# Reading a Minibinder Interface on Integration Host Factor Subunit Beta

The target is integration host factor subunit beta.

Target sequence: MTKADLVEQVSEAIGPGVTKKDCALVVDGFLNAVKKALANGENIEIRGFGTFKVRARKSRMARNPRTGDSVEVPPRHVPVFKPSKHLRTRVEKSARARGEGS

Starting minibinder sequence: FLDMLLDMAPDEDPDAETVFRTLRVARRLLRKLRRRRSKSEPTMLVLMILSAVLAGAERFIRKNPDASREFREEARRFRRELDEMREEMAQ

Predicted complex (target, then binder):
């Protein structure tokens, strides 16, 4: 998925009477809002949808698949999205309506 | 997924004028989206994107106490409109 794909989805969902330039501006605004908050170690809550946040991962050992040697995976910070209960409920309802819940 | 999404973000931080203009455009797009009266997954995606634009603008205003009255008023109006649409979609 590319930024252009996302802009197209936004344009299609809104329908005629909007430009792709305006949709792209709004997609950029979304990406900047998330990036800026997470870069500063802050959460950004999107009411009704969830929270973007940063989680620390501990250092661990893993195998190099090429050599089989054990190597250290250094600690790092990972961006995550935690969906709200409302969003999870709505996703489950939609999946069941499509017959995917069986 | 988030890593890929964040890699798409523009390199330059937007200035106040750009954030304000984006907020106004987002409000116009919300009104058009709302007229469709859809509860579809694509509509939910767009609503999330617009909500994040507002959350970013609100964060910008908190970090920049010199933000204009007009900018603050735009954000308050957009918050009200987004809350209204979320209520409509919950029905």
């Amino acid at each position: 998925m590319t930024k252009a794909d996302l802009v197209e989805q936004v344009s299609e969902a809104i329908g005629p009477g909007v430009t792709k330039k305006d949709c792209a501006l709004v997609v950029d605004g979304f990406l900047n809002a998330v990036k800026k908050a997470l870069a500063n170690g802050e959460n950004i809550e999107i009411r009704g949808f969830g929270t973007f946040k940063v989680r620390a991962r501990k250092s661990r050992m893993a195998r190099n698949p090429r050599t089989g040697d054990s190597v250290e995976v250094p600690p790092r910070h990972v961006p995550v999205f935690k969906p709200s209960k409302h969003l999870r409920t709505r996703v489950e309802k939609s999946a069941r309506a499509r017959g995917e819940g069986s | 997924f988030l890593d890929m999404l964040l890699d798409m973000a523009p390199d330059e931080d937007p200035d106040a004028e750009t954030v304000f203009r984006t907020l106004r455009v987002a409000r116009r797009l919300l009104r058009k989206l709302r007229r469709r009266r859809s509860k579809s997954e694509p509509t939910m995606l767009v609503l999330m994107i617009l909500s994040a634009v507002l959350a970013g603008a609100e964060r910008f205003i908190r970090k920049n106490p010199d933000a204009s009255r007009e900018f603050r008023e735009e954000a308050r109006r957009f918050r009200r409109e987004l809350d209204e649409m979320r209520e409509e979609m919950a029905q």

Every structure and every change in affinity described here is computed by a model, not measured at the bench.

## The middle of helix 3

The first mutant carries serine in place of Ala52, alanine in place of Val53 and leucine in place of Arg79. Together these mutations are expected to reduce affinity by a large margin, so the starting design remains the current lead. On binder helix 3, Val53 had packed against the target's Val26, Gly29 and Phe30; Ala53 only grazes Gly29. Ser52 keeps Phe30 but loses Ile46, and on helix 4 Leu79 loses Arg79's contact with the target's Arg47. A likely reason is the smaller nonpolar surface at position 53, though the three mutations are not separated.

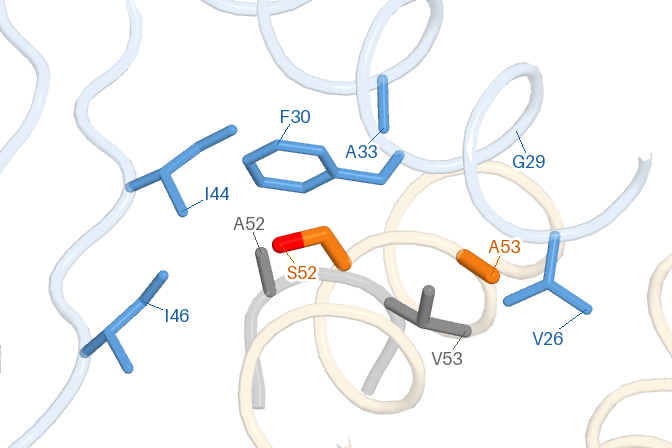
Close-up of serine in place of Ala52 and alanine in place of Val53 near target residues Val26, Gly29, Phe30 and Ile46, with the old side chains gray, the new ones orange and the target blue. These views use one predicted model apiece and draw its polar contacts as dashes; only those that persist from model to model count as bonds in the text.

## Helix 1 and the start of helix 3

The next mutant has tyrosine in place of Leu6, serine in place of Pro42 and phenylalanine in place of Leu45. It is expected to leave affinity about unchanged, and the current lead stays as it was. On helix 1, Tyr6 holds on to the target's Lys35 but gives up Pro79. On helix 3, Phe45 gains packing against the target's Leu6, while Ser42 touches Ala13 as lightly as Pro42 did. The gain and the loss may simply offset each other.

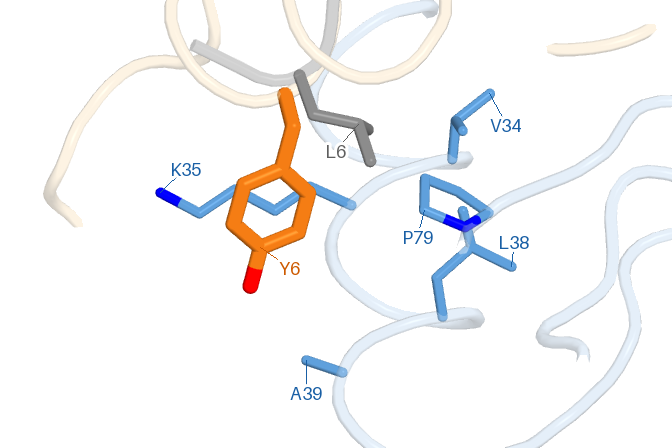
Close-up of tyrosine in place of Leu6, with target residues Val34, Lys35, Leu38 and Pro79.

Alanine in place of Leu2, glutamine in place of Pro42 and glutamate in place of Lys63 come next. This mutant is expected to enhance affinity, and all three mutations enter the current lead. Near the start of helix 1, the smaller Ala2 still reaches the target's Phe52, Pro79 and Val80. Gln42 forms a hydrogen bond with the target's Glu12 and packs against it and Ala13. Glu63, by contrast, swaps a salt bridge with the target's Glu42 for a like charge nearby. The new polar contact at position 42 may help, but the mutations arrive together and cannot be ranked.

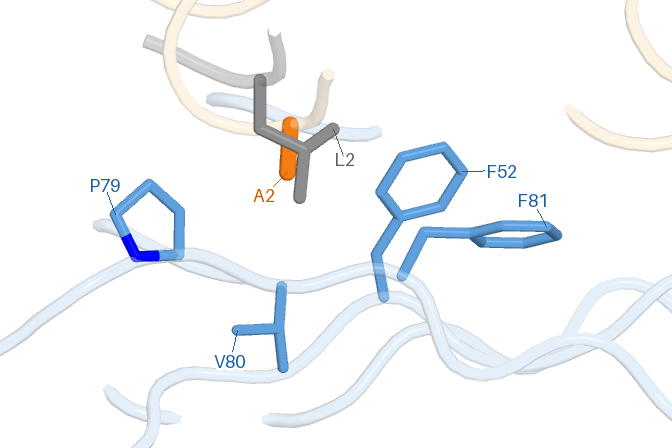
Close-up of alanine in place of Leu2, with target residues Phe52, Pro79, Val80 and Phe81.

On that background, a mutant places glutamate in place of Asp3, leucine in place of Glu41 and leucine in place of Ala55. Affinity is again expected to be enhanced, and the three mutations are carried forward. Leu41, at the start of helix 3, packs on the target's Arg90 but forfeits Glu41's salt bridge with Arg98. Farther along the helix, Leu55 reaches both Ile44 and Ile46 on a target strand, where Ala55 met only Ile44. Glu3 keeps the contact with Pro79. The larger nonpolar side chain at position 55 is a plausible contributor, not a proven one.

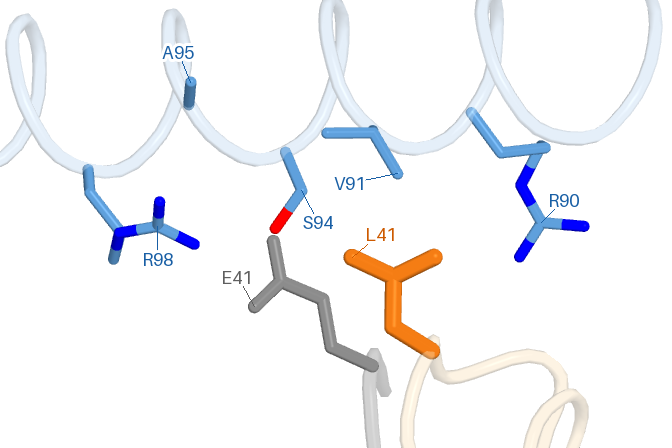
Close-up of leucine in place of Glu41, with target residues Arg90, Val91, Ser94 and Arg98.

The following mutant combines tyrosine in place of Phe1, threonine in place of Leu6, asparagine in place of Ser40 and threonine in place of Val53. It is expected to reduce affinity, so the current lead is kept. Tyr1 still packs on the target's Met1 but leaves Phe52 and Phe81. Thr6 makes only light contact where Leu6 had packed against Val34, Lys35 and Pro79. Thr53 gains hydrogen bonds to the backbone of Val26 and Phe30, yet loses packing on both. Less nonpolar contact could explain the result; Asn40 loses only a slight touch on Arg90.

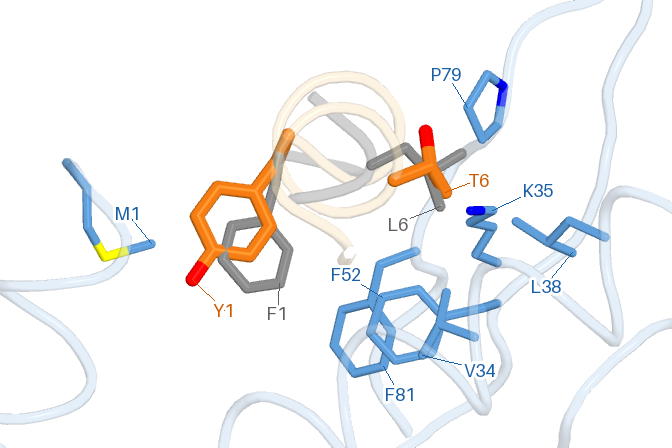
Close-up of threonine in place of Leu6 and tyrosine in place of Phe1, with target residues Met1, Val34, Lys35, Phe52, Pro79 and Phe81.

## Contacts across helices 1, 2 and 3

Valine in place of Met8, asparagine in place of Leu29, alanine in place of Leu55 and isoleucine in place of Arg59 make up the next mutant. It is expected to reduce affinity sharply, and none of its mutations is kept. In the current lead, Met8 packs on the target's Met1, Thr2, Lys3 and Leu31, Leu29 on Val18 and Val26, and Leu55 on Ile44 and Ile46. Arg59 packs on Lys36 and Ala37 and forms a salt bridge with Glu42. The model gives no trustworthy bound arrangement for the mutant, so its new contacts cannot be read. Placing polar asparagine among valines may be one cost.

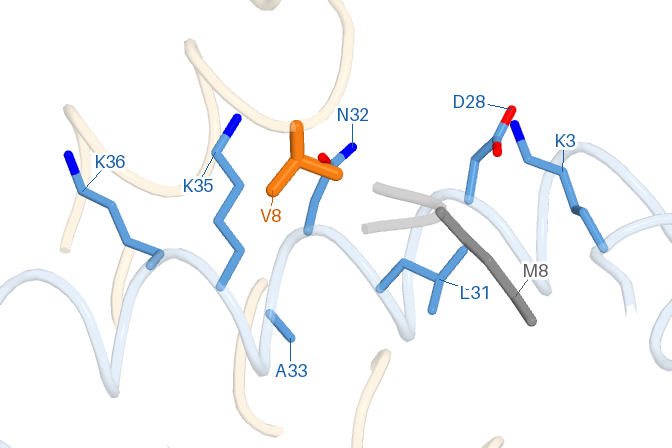
Close-up of valine in place of Met8, laid onto the earlier design's pose, with target residues Lys3, Leu31, Lys35 and Lys36.

Another mutant brings isoleucine in place of Ala2, tryptophan in place of Asp13, leucine in place of Pro14 and lysine in place of Leu55. It is expected to reduce affinity, leaving the current lead untouched. Ile2 keeps all of Ala2's contacts and adds the target's Phe81. In the loop after helix 1, Trp13 packs on Gly29 and Asn32 but loses Asp13's salt bridge with Lys36, while Leu14 loses Pro14's packing on Asn32. Lys55 keeps Ile44, loses Ile46 and bonds to the backbone of Glu45. The missing charge pair at Lys36 is one possible cause among several.

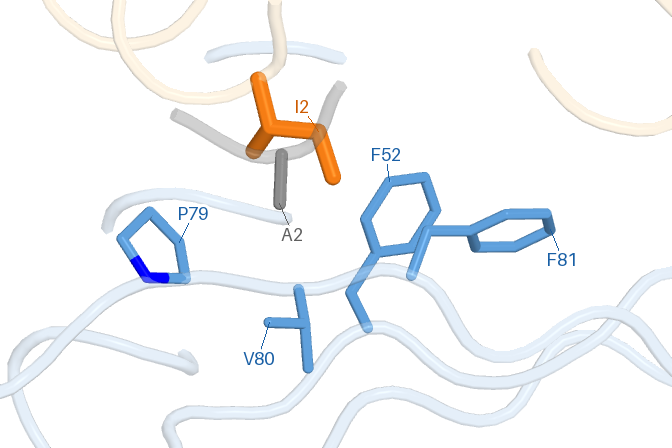
Close-up of isoleucine in place of Ala2, with target residues Phe52, Pro79, Val80 and Phe81.

Next come valine in place of Leu6, tyrosine in place of Leu47, glycine in place of Ala52 and leucine in place of Met89. The mutant is expected to enhance affinity, and all four mutations join the current lead. Val6 retains the target's Pro79 but not Val34 or Lys35, and Gly52 only skims Phe30. Tyr47 exchanges packing on Phe49 for a hydrogen bond to the backbone of Arg47. On helix 4, Leu89 lightly meets His86. Nearby, unmutated Met44 gains Leu87 and Met48 gains Phe52. With local losses beside these gains, the contacts do not single out a cause.

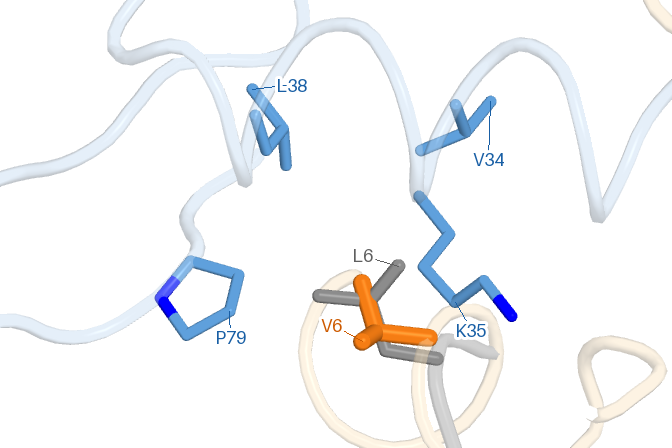
Close-up of valine in place of Leu6, with target residues Val34, Lys35, Leu38 and Pro79.

## Helix 3 along the target's strands and helices

A mutant with glutamine in place of Glu3, glycine in place of Met48 and isoleucine in place of Leu55 follows. Affinity is expected to stay about level, and the current lead does not change. Met48 had packed on the target's Phe30, Ile46, Phe49 and Phe52; Gly48, with no side chain to offer, has only faint contact with the first three. Gln3 still meets Pro79 and Ile55 still meets Ile44. New contacts elsewhere, including Leu41 with Ser94, may compensate.

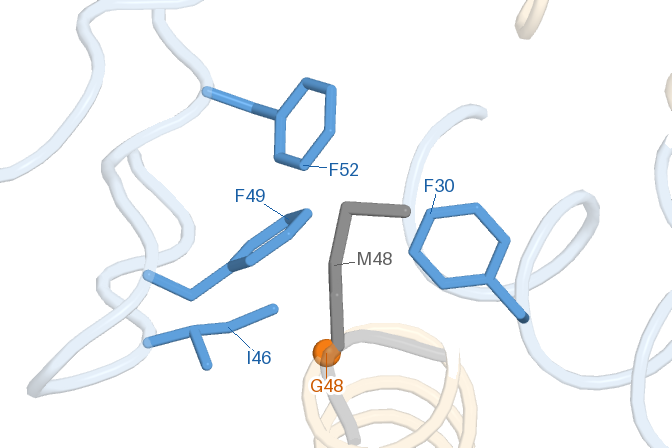
Close-up of glycine in place of Met48, with target residues Phe30, Ile46, Phe49 and Phe52.

Alanine in place of Met4, serine in place of Leu5, histidine in place of Leu55 and alanine in place of Arg86 are tested together. This mutant, too, is expected to bind about as tightly as the current lead, which is retained. Ala4 loses the target's Met1, and Ser5 loses Phe30, Leu31 and Phe52. His55 keeps Ile44 and adds a hydrogen bond to the backbone of Glu45. Ala86 still packs on Arg47 while removing a like charge beside it, which may offset part of the loss on helix 1.

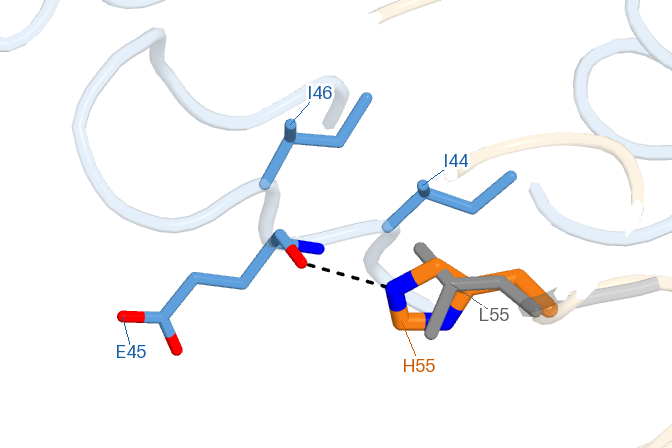
Close-up of histidine in place of Leu55, with target residues Ile44, Glu45 and Ile46.

The next mutant puts aspartate in place of Thr18, arginine in place of Lys39 and lysine in place of Arg59. Little change in affinity is expected, so the current lead stands. Position 18, on helix 2, has no lasting target contact before or after. Arg39 preserves the loop's backbone hydrogen bond to the target's Arg90. Lys59 keeps the salt bridge with Glu42 but loses packing on Lys36. Since both swaps at positions 39 and 59 preserve positive charge, a small effect is unsurprising.

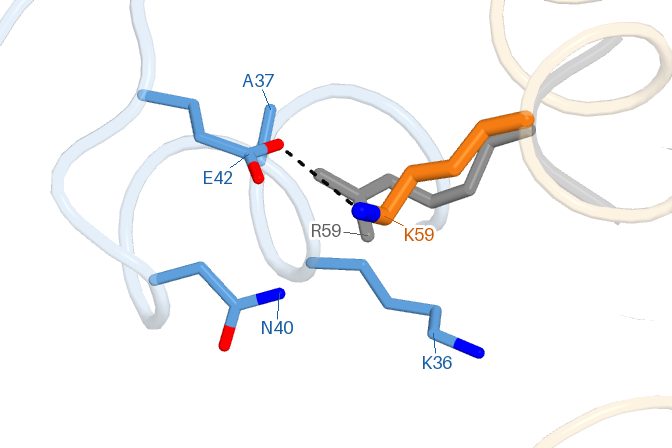
Close-up of lysine in place of Arg59, with target residues Lys36, Ala37, Asn40 and Glu42.

Glutamate in place of Gln42, alanine in place of Val46 and phenylalanine in place of Met48 form another mutant. It is expected to reduce affinity, and the current lead remains. Glu42 loses Gln42's hydrogen bonds to the target's Gln9 and Glu12, keeping only slight contact with Ala13. Ala46 loses Val10 and most of its contact with Ala13. Phe48 retains all four of Met48's partners. A negative charge facing Glu12 is a likely penalty, although the smaller Ala46 may matter as well.

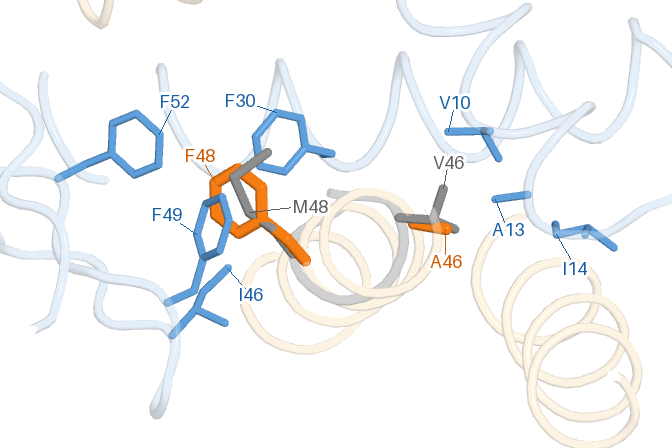
Close-up of phenylalanine in place of Met48 and alanine in place of Val46, with target residues Val10, Ala13, Phe30, Ile46, Phe49 and Phe52.

In the following mutant, asparagine takes the place of Gln42, phenylalanine the place of Leu45 and glutamate the place of Arg59. Affinity is expected to remain roughly the same, and the current lead is unchanged. Asn42 bonds to the backbone of the target's Gln9 but loses Glu12 and Ala13. Phe45 keeps Gln9 and adds Leu6. Glu59 loses the salt bridge and sits near the like-charged Glu42; meanwhile, the binder's Glu63 pairs with Lys36. That new charge pair may soften the loss.

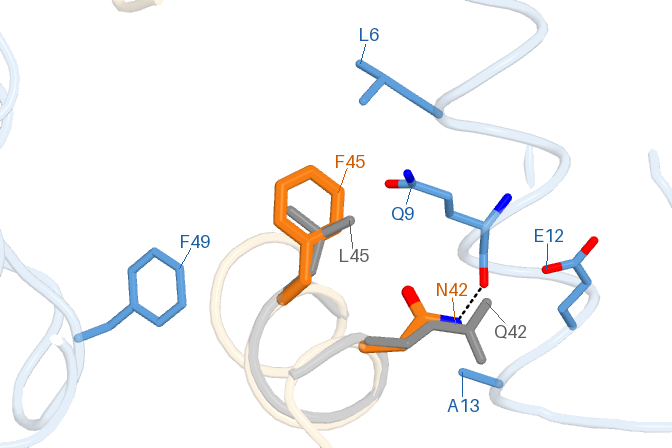
Close-up of asparagine in place of Gln42 and phenylalanine in place of Leu45, with target residues Leu6, Gln9, Glu12 and Ala13.

## The binder's ends, loops and outer helices

Leucine in place of Ala2, tyrosine in place of Arg21, tryptophan in place of Met44 and phenylalanine in place of Tyr47 are introduced together. The mutant is expected to reduce affinity by a wide margin, and the current lead is kept. Leu2 gains the target's Phe81, and Tyr21 still packs on Leu25. Trp44 keeps Phe49 and adds Gly48, but loses Leu87 and Arg90. Phe47 lacks the hydroxyl group of Tyr47, and its hydrogen bond to the backbone of Arg47 disappears. That loss may contribute, but it is not isolated.

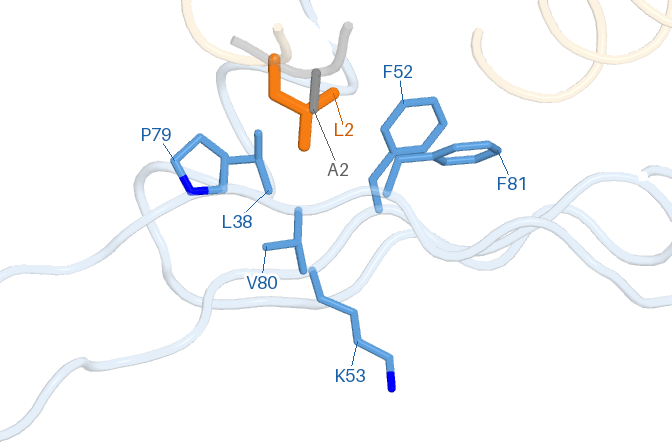
Close-up of leucine in place of Ala2, with target residues Phe52, Pro79, Val80 and Phe81.

A further mutant holds lysine in place of Arg36, leucine in place of Val46, leucine in place of Asp83 and tyrosine in place of Leu89. A large reduction in affinity is expected, with no change to the current lead. Lys36 shifts its hydrogen bond from the backbone of the target's Ile14 to that of Ala13. Leu46 keeps Val10 and trades Ala13 for Ile14. On helix 4, Leu83 cannot replace Asp83's salt bridge with Arg47, a plausible cost, and Tyr89 loses its predecessor's light touch on His86.

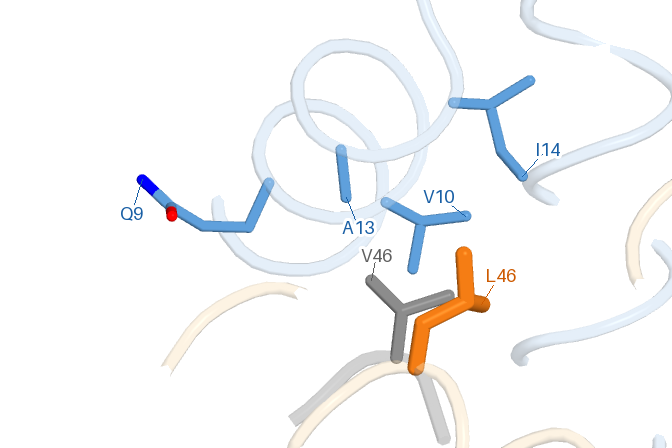
Close-up of leucine in place of Val46, with target residues Gln9, Val10, Ala13 and Ile14.

Lysine in place of Glu3, alanine in place of Val46 and glutamate in place of Val53 come next. The mutant is expected to reduce affinity, so the current lead persists. Lys3 still packs on the target's Pro79. Ala46 again gives up Val10. Glu53 keeps Gly29 and bonds to the backbone of Phe30, but loses Val26. A charged side chain probably suits this nonpolar neighborhood poorly, even with a hydrogen bond.

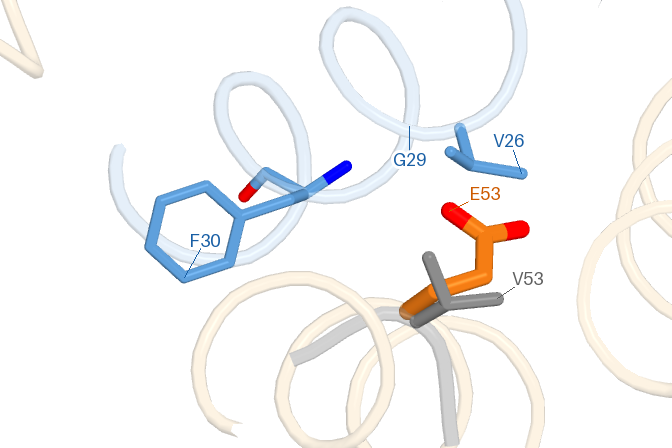
Close-up of glutamate in place of Val53, with target residues Val26, Gly29 and Phe30.

Now isoleucine stands in place of Asp11, isoleucine in place of Leu55 and aspartate in place of Glu63. Affinity is expected to hold about steady, and the current lead is retained. In the loop, Ile11 gains a backbone hydrogen bond to the target's Lys35. Ile55 keeps Leu55's contact with Ile44, consistent with its similar size and polarity. Asp63 loses only a slight touch on Lys36.

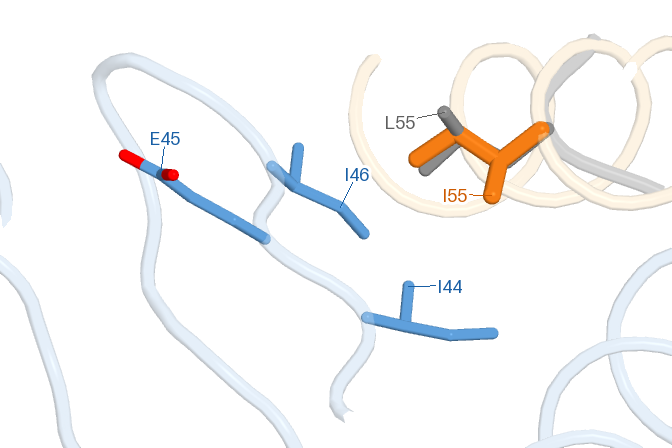
Close-up of isoleucine in place of Leu55, with target residues Ile44, Glu45 and Ile46.

Another mutant contains tryptophan in place of Ser40, asparagine in place of Gln42, tyrosine in place of Leu45 and tyrosine in place of Arg86. It is expected to reduce affinity, and the current lead is unaltered. Trp40 packs on the target's Leu87 and Arg90, and Tyr86 on Arg47 and Gly48. Against those gains, Asn42 loses its hydrogen bonds, Tyr45 loses firm packing on Gln9, and the loop's backbone bond from Lys39 to Arg90 vanishes. Lost polar contacts may outweigh the added aromatic ones.

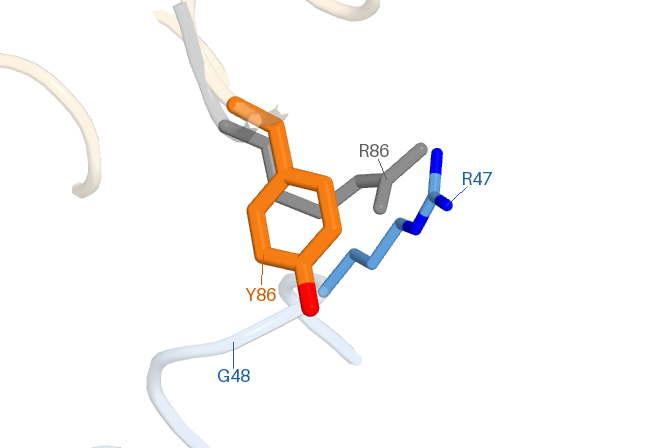
Close-up of tyrosine in place of Arg86, with target residues Arg47 and Gly48.

Lysine in place of Leu5, lysine in place of Arg28, valine in place of Arg36 and tryptophan in place of Lys39 make the next mutant. It is expected to reduce affinity, and the current lead holds. Lys5 loses the target's Phe30, Leu31 and Phe52, though its backbone bonds to that of Met1. Lys28 no longer forms the salt bridge with Asp22, and Val36 cannot make Arg36's side-chain hydrogen bond to the backbone of Ile14. Trp39 gains packing and a hydrogen bond at His86. The lost polar and nonpolar contacts together offer a reasonable explanation.

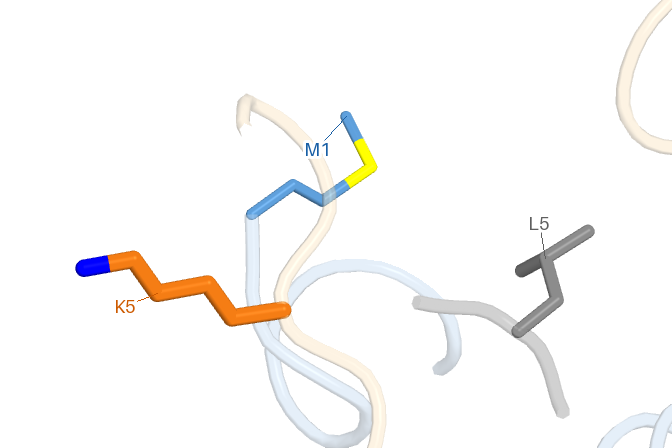
Close-up of lysine in place of Leu5, with the old binder laid onto the new pose and target residue Met1 drawn.

## The whole interface

The best design overall is the one with valine at position 6, tyrosine at 47, glycine at 52 and leucine at 89, added to the six mutations kept earlier. Compared with the starting design, it is expected to enhance affinity by a large margin.

Best design sequence: FAEMLVDMAPDEDPDAETVFRTLRVARRLLRKLRRRRSKSLQTMLVYMILSGVLLGAERFIRENPDASREFREEARRFRRELDEMREELAQ

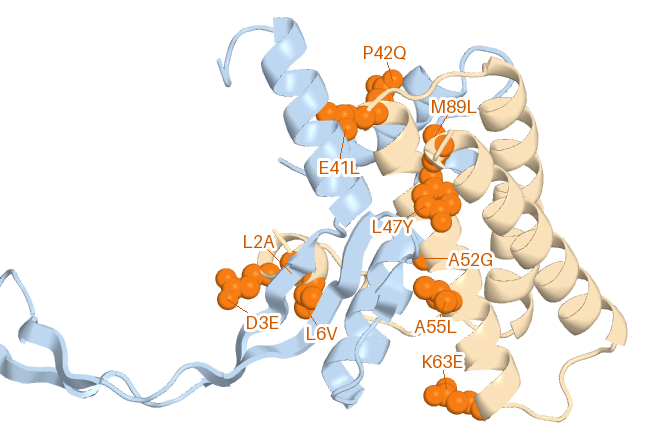
The whole complex, with the target pale blue, the binder pale orange and the side chains that differ from the start shown as orange spheres.

## What this target wants from a binder

The predictions favor a nonpolar center on helix 3. Val53 sits by the target's Val26 and Gly29, and mutants with alanine, threonine or glutamate there all fare worse, though always alongside other mutations. Val46, beside Val10 and Ala13, shows the same pattern with alanine and leucine. Position 55, against Ile44, seems to want a sizeable side chain: leucine, isoleucine and histidine are all tolerated, while mutants with alanine or lysine decline. Met48 touches many residues, yet the glycine mutant holds level, so contact count alone is a poor guide.

Helix 1 favors a small residue at position 2, since the mutants with isoleucine and leucine lose predicted affinity despite extra contact. Valine serves at position 6, near Pro79.

Around this center, polar side chains need the right partner. Gln42 suits Glu12 and Gln9; glutamate there is best avoided, and asparagine gives mixed results. Tyr47 and Arg36 offer hydrogen bonds to the target's backbone, and Asp13, Arg28 and Asp83 pair with Lys36, Asp22 and Arg47. Mutants that lose these side chains do worse, but none isolates one of them. Position 59 is more forgiving: lysine and even glutamate appear in mutants that hold level.

The broad advice the predictions favor is to keep the nonpolar center filled without crowding it, match charges at the rim, and distrust a new aromatic contact that costs an established one.